The target is a DNA-binding FadR family transcriptional regulator from Bradyrhizobium daqingense.

Target sequence: MLDVSRTALREAIRSLEIAGIVEMRKGSRGGAFITRSGAGQVTRTFRGMLDFVSLATLLEARLMVMDAVARAACERAKSADIERLSRNVAGTIELTRQGRYEERTLKAVEFSTLLGNSTGNQVMSAILEAMASVIRRFVLIAGPHAHDPVIASRLRLIEQIKAKVPRALVRRCAVT

Starting nanobody, numbered sequentially rather than by an antibody scheme: EVQLVESGGGLVQAGGSLRLSCVASGIDLSDRIIAWYRQPPGNERDWVATIFGSFKRYADSVKGRFTVSRDNAKNTLYLQMNSLEPEDTATYYCWDYKNQIWGQGTLVTVSS

All structures and effects on binding described here are computed predictions, not laboratory measurements.

Binding after I33K is predicted to be far weaker than for the starting design, our initial baseline. The binder's Ile33, in CDR1, rests against target Ile151, Ala152 and Leu155, and with lysine the complex cannot be modelled reliably. A charge is probably costly to bury against these nonpolar side chains.

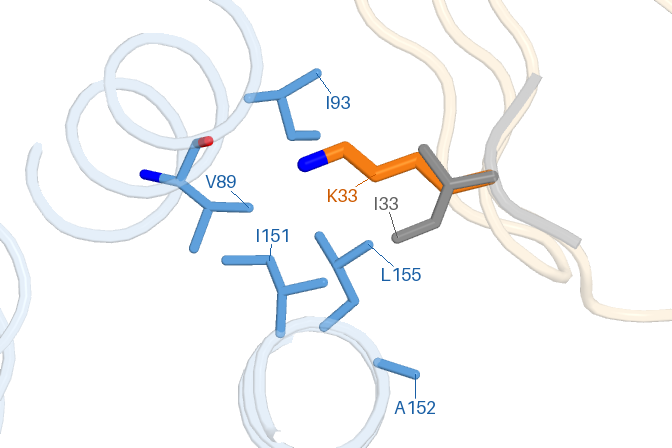
I33K near target Ile151, Ala152 and Leu155, with the old side chain gray, the new one orange and target residues blue. Only one of the repeated predictions is pictured each time, with dashes for its possible hydrogen bonds; the description keeps to bonds found in a majority of the models.

With F52V, Y97R and Q100T, the binder is predicted to bind much less tightly. Its Phe52, in CDR2, covers target Ala152, Leu155 and Arg156. In CDR3, Tyr97 lies against target Ile93, Thr96 and Ile151 and hydrogen-bonds to Thr96 and the Asp148 backbone, while Gln100 only grazes the target. No dependable pose emerges, and the three effects cannot be separated.

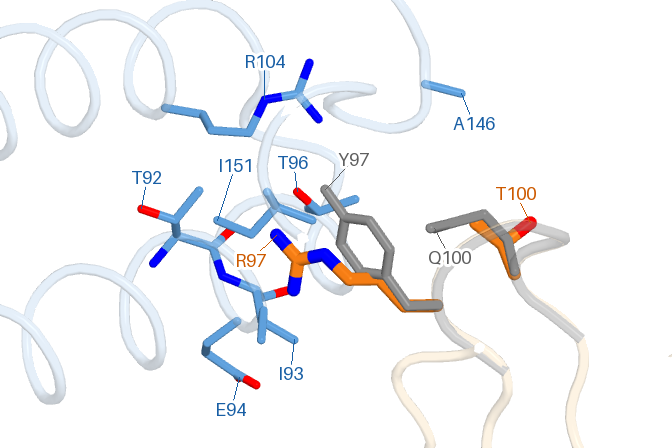
Y97R and Q100T with target Ile93, Thr96, Ala146 and Ile151.

Relative to the baseline, F52I, S54P and Y97G sharply lower predicted affinity. Two aromatic rings go, along with the serine that hydrogen-bonds to target Glu159. Proline also restricts the backbone, so any of the three could account for the uncertain placement of the binder.

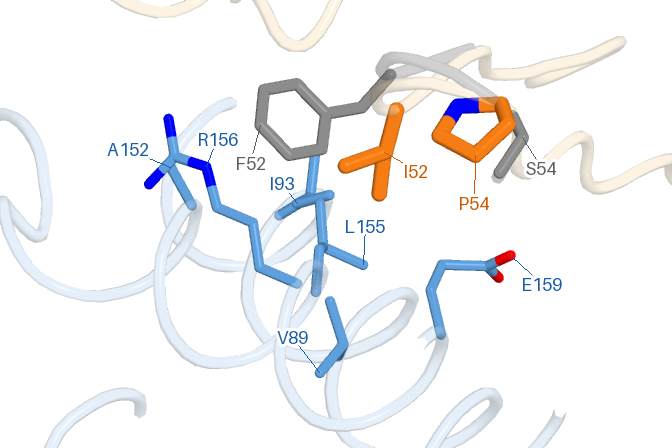
F52I and S54P with target Ala152, Leu155, Arg156 and Glu159.

Computed for I33D, F52V and F55L: far weaker binding, with no trustworthy pose. All three original side chains touch target Leu155, and Phe55 in CDR2 also reaches target Ser86 and Glu159. Adding a charge while shrinking two side chains plausibly dismantles this hydrophobic cluster.

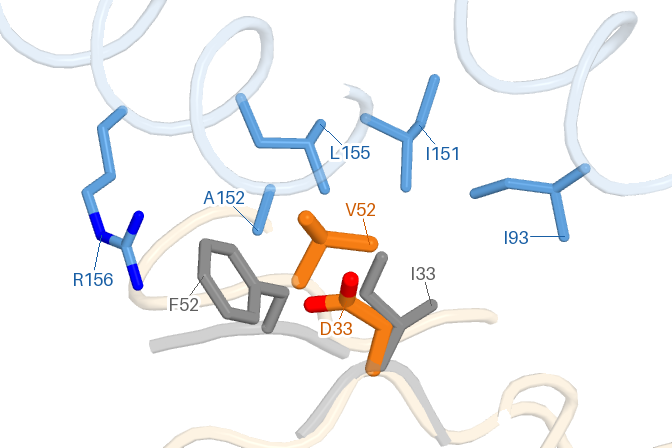
I33D and F52V with target Ile151, Ala152, Leu155 and Arg156.

Here W95R and Y97H are examined. Predicted binding is greatly diminished, and the model cannot settle on a complex. The binder's Trp95, in CDR3, lies against target Ile93 and Arg97, so an arginine could face repulsion. Histidine, meanwhile, is probably too short to reproduce the binder's Tyr97 hydrogen bonds.

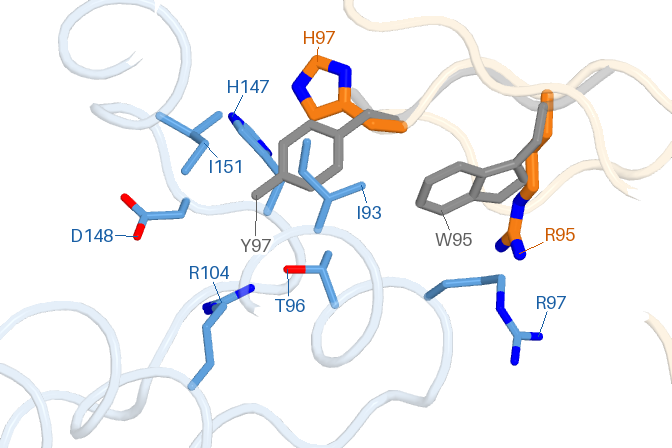
W95R and Y97H with target Ile93, Thr96, Arg97 and Asp148.

Binding after Q100D is predicted to be weaker. The binder's Gln100 only brushes target Thr96, Tyr101 and Ala146, and aspartate keeps no steady contact. The hydrogen bond from binder Tyr97 to target Thr96 also disappears, suggesting that a peripheral residue can matter through its neighbours.

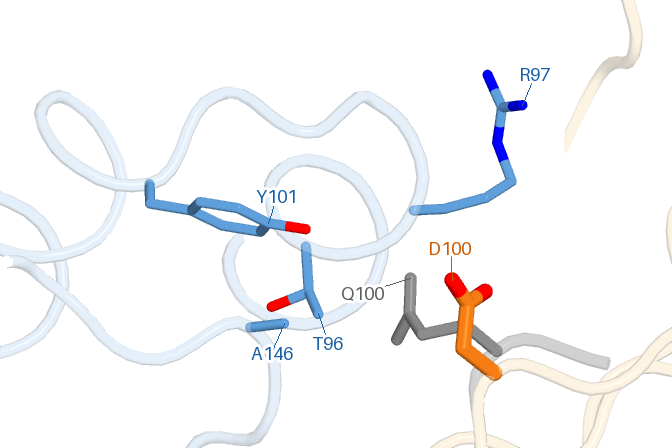
Q100D with target Thr96, Tyr101 and Ala146.

With W95F and Y97E, the binder is expected to bind far less tightly, and its position becomes uncertain. Phenylalanine offers target Ile93 and Arg97 a smaller ring, while glutamate brings negative charge near target Ile151 and Asp148. Either could be responsible.

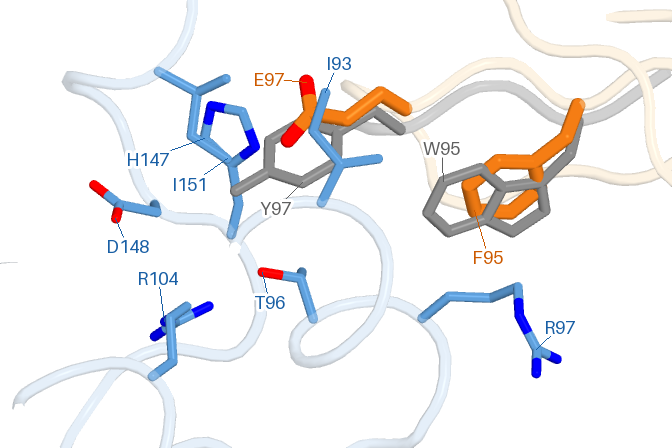
W95F and Y97E with target Ile93, Arg97, Asp148 and Ile151.

Against the baseline, R57K and Y97T greatly lower computed affinity. The binder's Arg57, in CDR2, forms a salt bridge with target Glu83 and touches Ser86 and the like-charged Arg87. Lysine preserves that charge, whereas threonine gives up tyrosine's ring and reach. The latter seems the likelier cause, but there is no reliable pose to check.

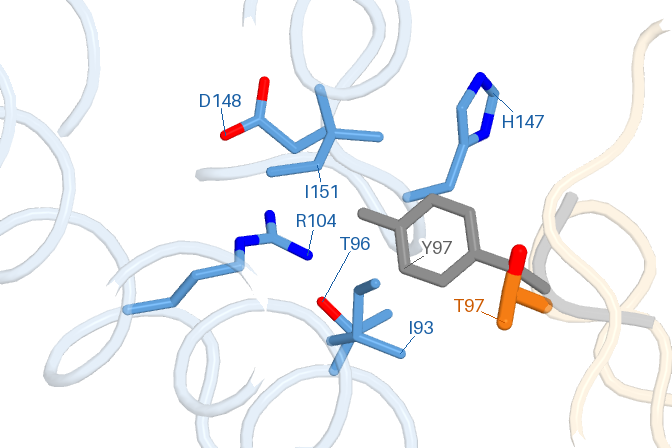
Y97T with target Ile93, Thr96, Asp148 and Ile151.

Computed for F55L: much weaker binding, without a credible complex. This single substitution keeps the side chain hydrophobic, so the surface formed by target Ser86, Leu155 and Glu159 seems to need the broad, flat face of a ring.

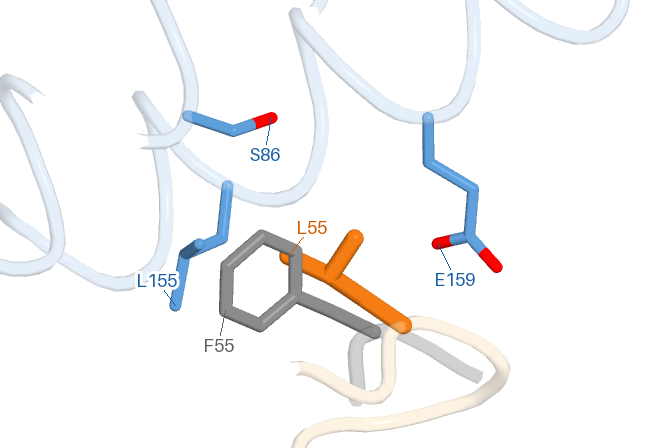
F55L with target Ser86, Leu155 and Glu159.

Next, F52W is examined. Modelled binding is severely diminished, and no convincing pose remains. Tryptophan is still aromatic, but its larger ring system may not fit where phenylalanine meets target Ala152, Leu155 and Arg156.

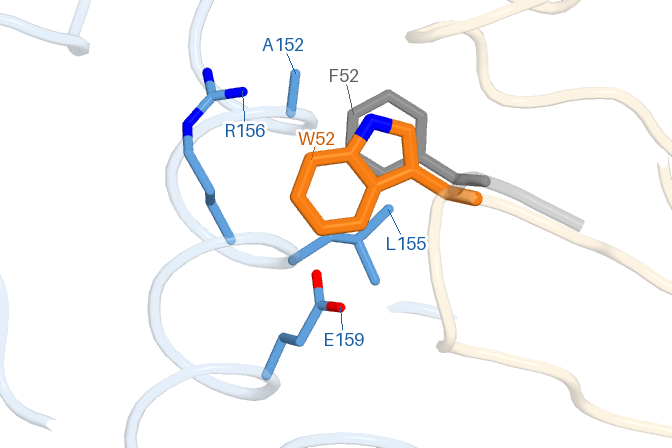
F52W with target Ala152, Leu155 and Arg156.

Binding after F52H and Y97R is predicted to be far weaker, with the binder's placement unresolved. Histidine brings polarity to target Ala152 and Leu155, and arginine brings charge to target Ile93 and Ile151. Both look like poor matches, though neither is tested alone.

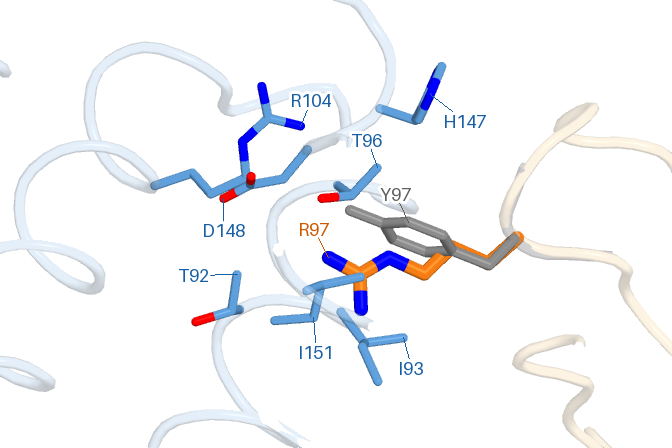
Y97R with target Ile93, Thr96 and Ile151.

With Y97F, the binder is predicted to bind less tightly. The ring still sits against target Ile93, Thr96 and Ile151, but the hydrogen bonds to Thr96 and the Asp148 backbone are gone. Since only the hydroxyl is removed, we can infer that the ring holds the pose and the hydroxyl strengthens it.

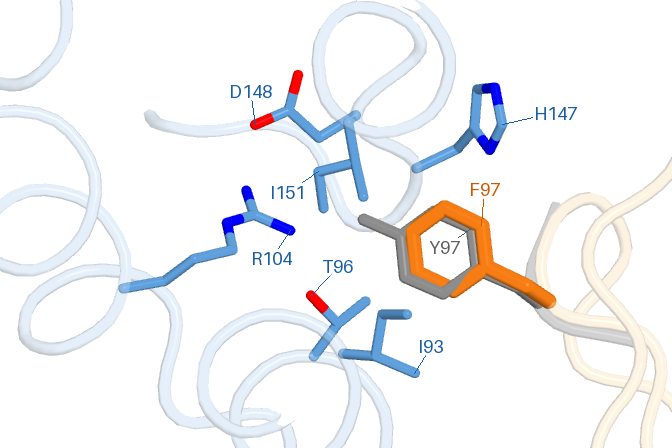
Y97F with target Ile93, Thr96, Asp148 and Ile151.

Compared with the baseline, F55Y and R57D raise predicted affinity. Binder Tyr55 keeps target Leu155 and Glu159 and exchanges Ser86 for Ile158. Binder Asp57 gives up the salt bridge to target Glu83 and only skims Ser86 and Ala90. Removing a positive charge beside target Arg87 may outweigh that loss, although the tyrosine could equally be responsible. Both substitutions enter the baseline.

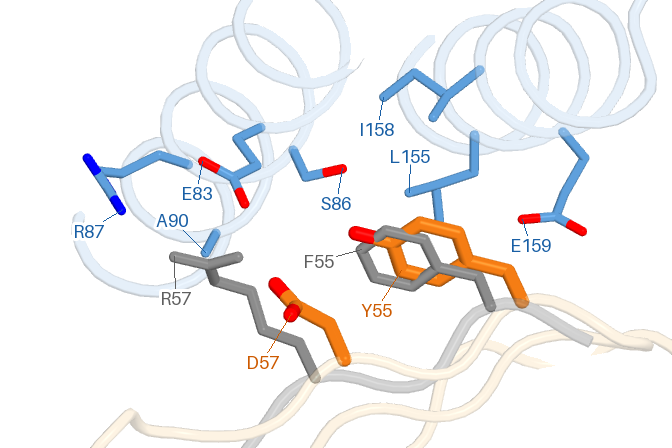
F55Y and R57D with target Glu83, Arg87, Leu155 and Ile158.

Computed for Y55F and Y97K: far weaker binding and no dependable pose. The starting design already accommodates Phe55, so suspicion falls on lysine. It replaces a ring that contacts target Ile93, Thr96, His147 and Ile151 with a flexible, charged chain.

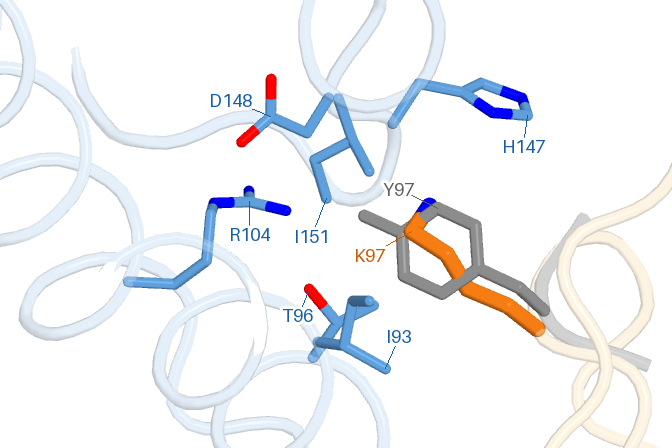
Y97K with target Ile93, Thr96, His147 and Ile151.

This step examines Y55V. Predicted binding is greatly diminished, and the complex becomes uncertain. Valine is probably too short to span target Leu155, Ile158 and Glu159 as tyrosine does. Like leucine earlier, it points to a need for an aromatic ring.

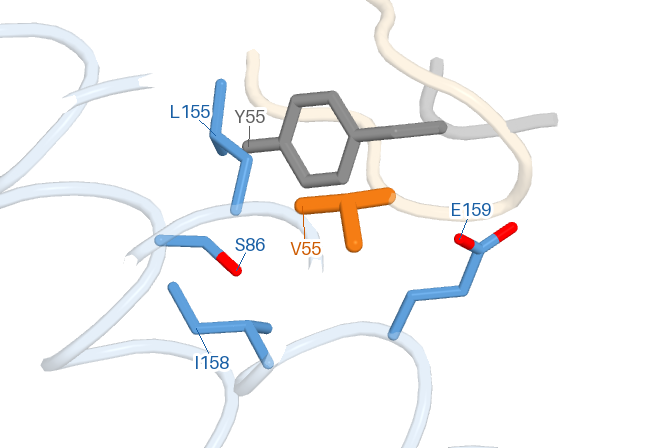
Y55V with target Leu155, Ile158 and Glu159.

Binding after D57Y is predicted to be stronger. Where aspartate hardly reached the target, tyrosine lies along target Glu83, Ser86, Arg87 and Ala90 and hydrogen-bonds to Glu83. A neutral ring with a polar tip plausibly suits this patch of mixed charge. In the binder's framework, Trp47 now meets target Ala90, and Asp60 gains a salt bridge to target Arg87, though it also approaches the like-charged Glu83. Tyr57 joins the baseline.

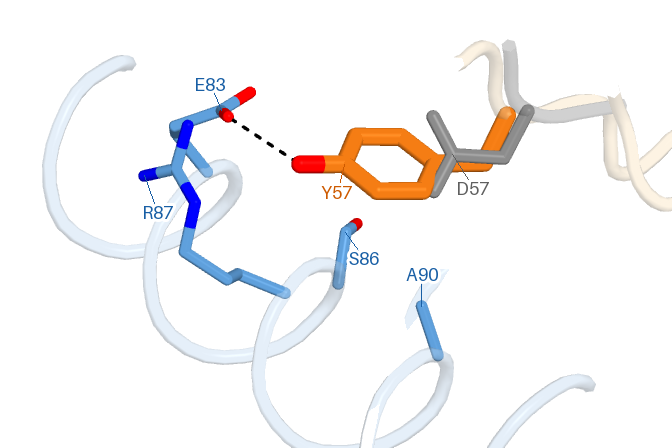
D57Y with target Glu83, Ser86, Arg87 and Ala90.

With F52D, Y55L and K98S, the binder is expected to bind much less tightly, and cannot be placed with confidence. Both rings over target Leu155 are removed, one in favor of a charge. These losses probably matter more than that of binder Lys98, which only grazes target His147.

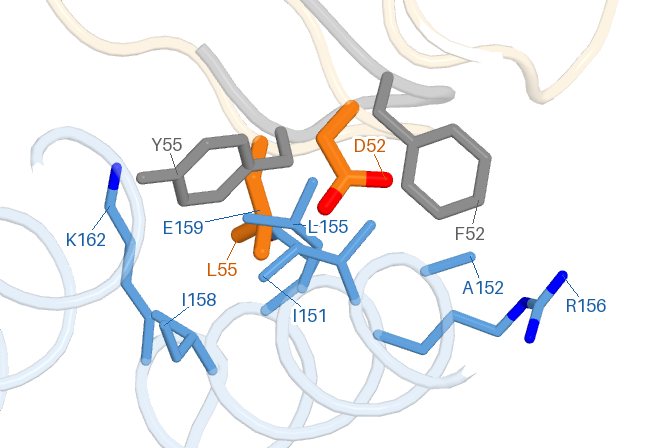
F52D and Y55L with target Ala152, Leu155, Arg156 and Ile158.

Measured against the baseline prediction, D28I, G53E and Y55F raise computed affinity. Binder position 28, in CDR1, makes no steady contact before or after. In CDR2, Gly53 had none either, but Glu53 lies against target Arg156 and forms a salt bridge with it. Binder Phe55 keeps target Leu155 and Ile158 and adds Ser86 and Glu159. Meanwhile, binder Asp31 loses its own salt bridge to Arg156, and binder Ile33 loses target Ala152. The new charge pairing and broader packing may outweigh these losses, but no substitution can be credited individually. All three are kept.

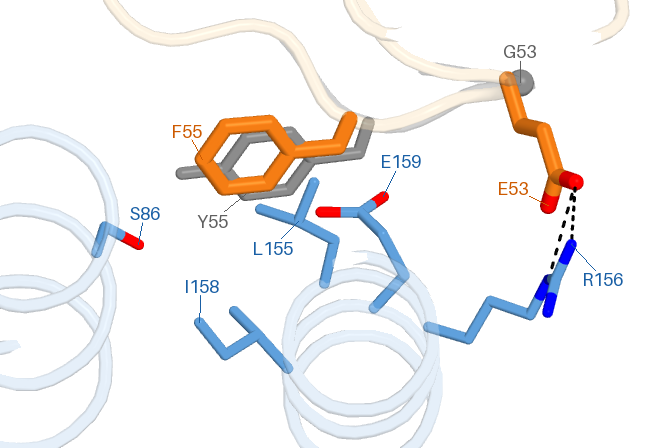
G53E and Y55F with target Ser86, Leu155, Arg156 and Glu159.

This design is the best overall, with a confidently modelled interface and far stronger predicted binding than the start. Its net substitutions are D28I, G53E and R57Y.

Final sequence: EVQLVESGGGLVQAGGSLRLSCVASGIILSDRIIAWYRQPPGNERDWVATIFESFKYYADSVKGRFTVSRDNAKNTLYLQMNSLEPEDTATYYCWDYKNQIWGQGTLVTVSS

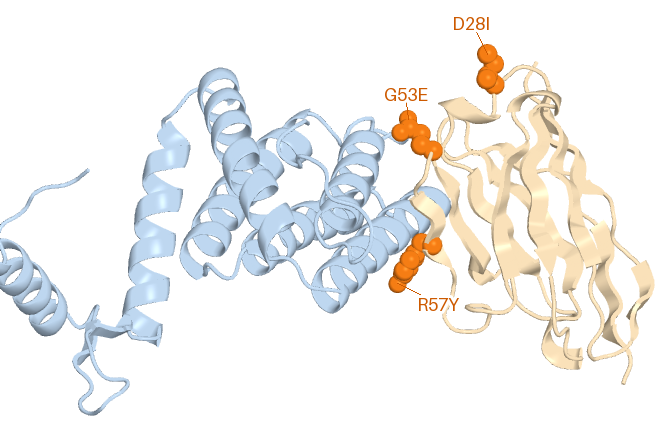
The final complex, with the target pale blue, the binder pale orange and side chains that differ from the start as orange spheres.

The predictions favor a binder that covers this mostly helical site with well-fitted aromatic rings. Around target Leu155, they favor nonpolar Ile33, phenylalanine at binder position 52, and phenylalanine or tyrosine at 55. Binder position 97 does best as tyrosine, packing against target Ile93 and Ile151 while hydrogen-bonding to Thr96 and the Asp148 backbone. Tyrosine is also preferred at 57, across target Glu83 and Arg87.

The best model supports these rings with binder Trp95 and Trp102 against target Arg97, and with polar pairs: binder Tyr37 with target Glu94, binder Glu53 with target Arg156, and binder Ser54 with target Glu159. The predictions argue against charge at binder positions 33 and 97, tryptophan at 52, aliphatic side chains at 55 and aspartate at 100.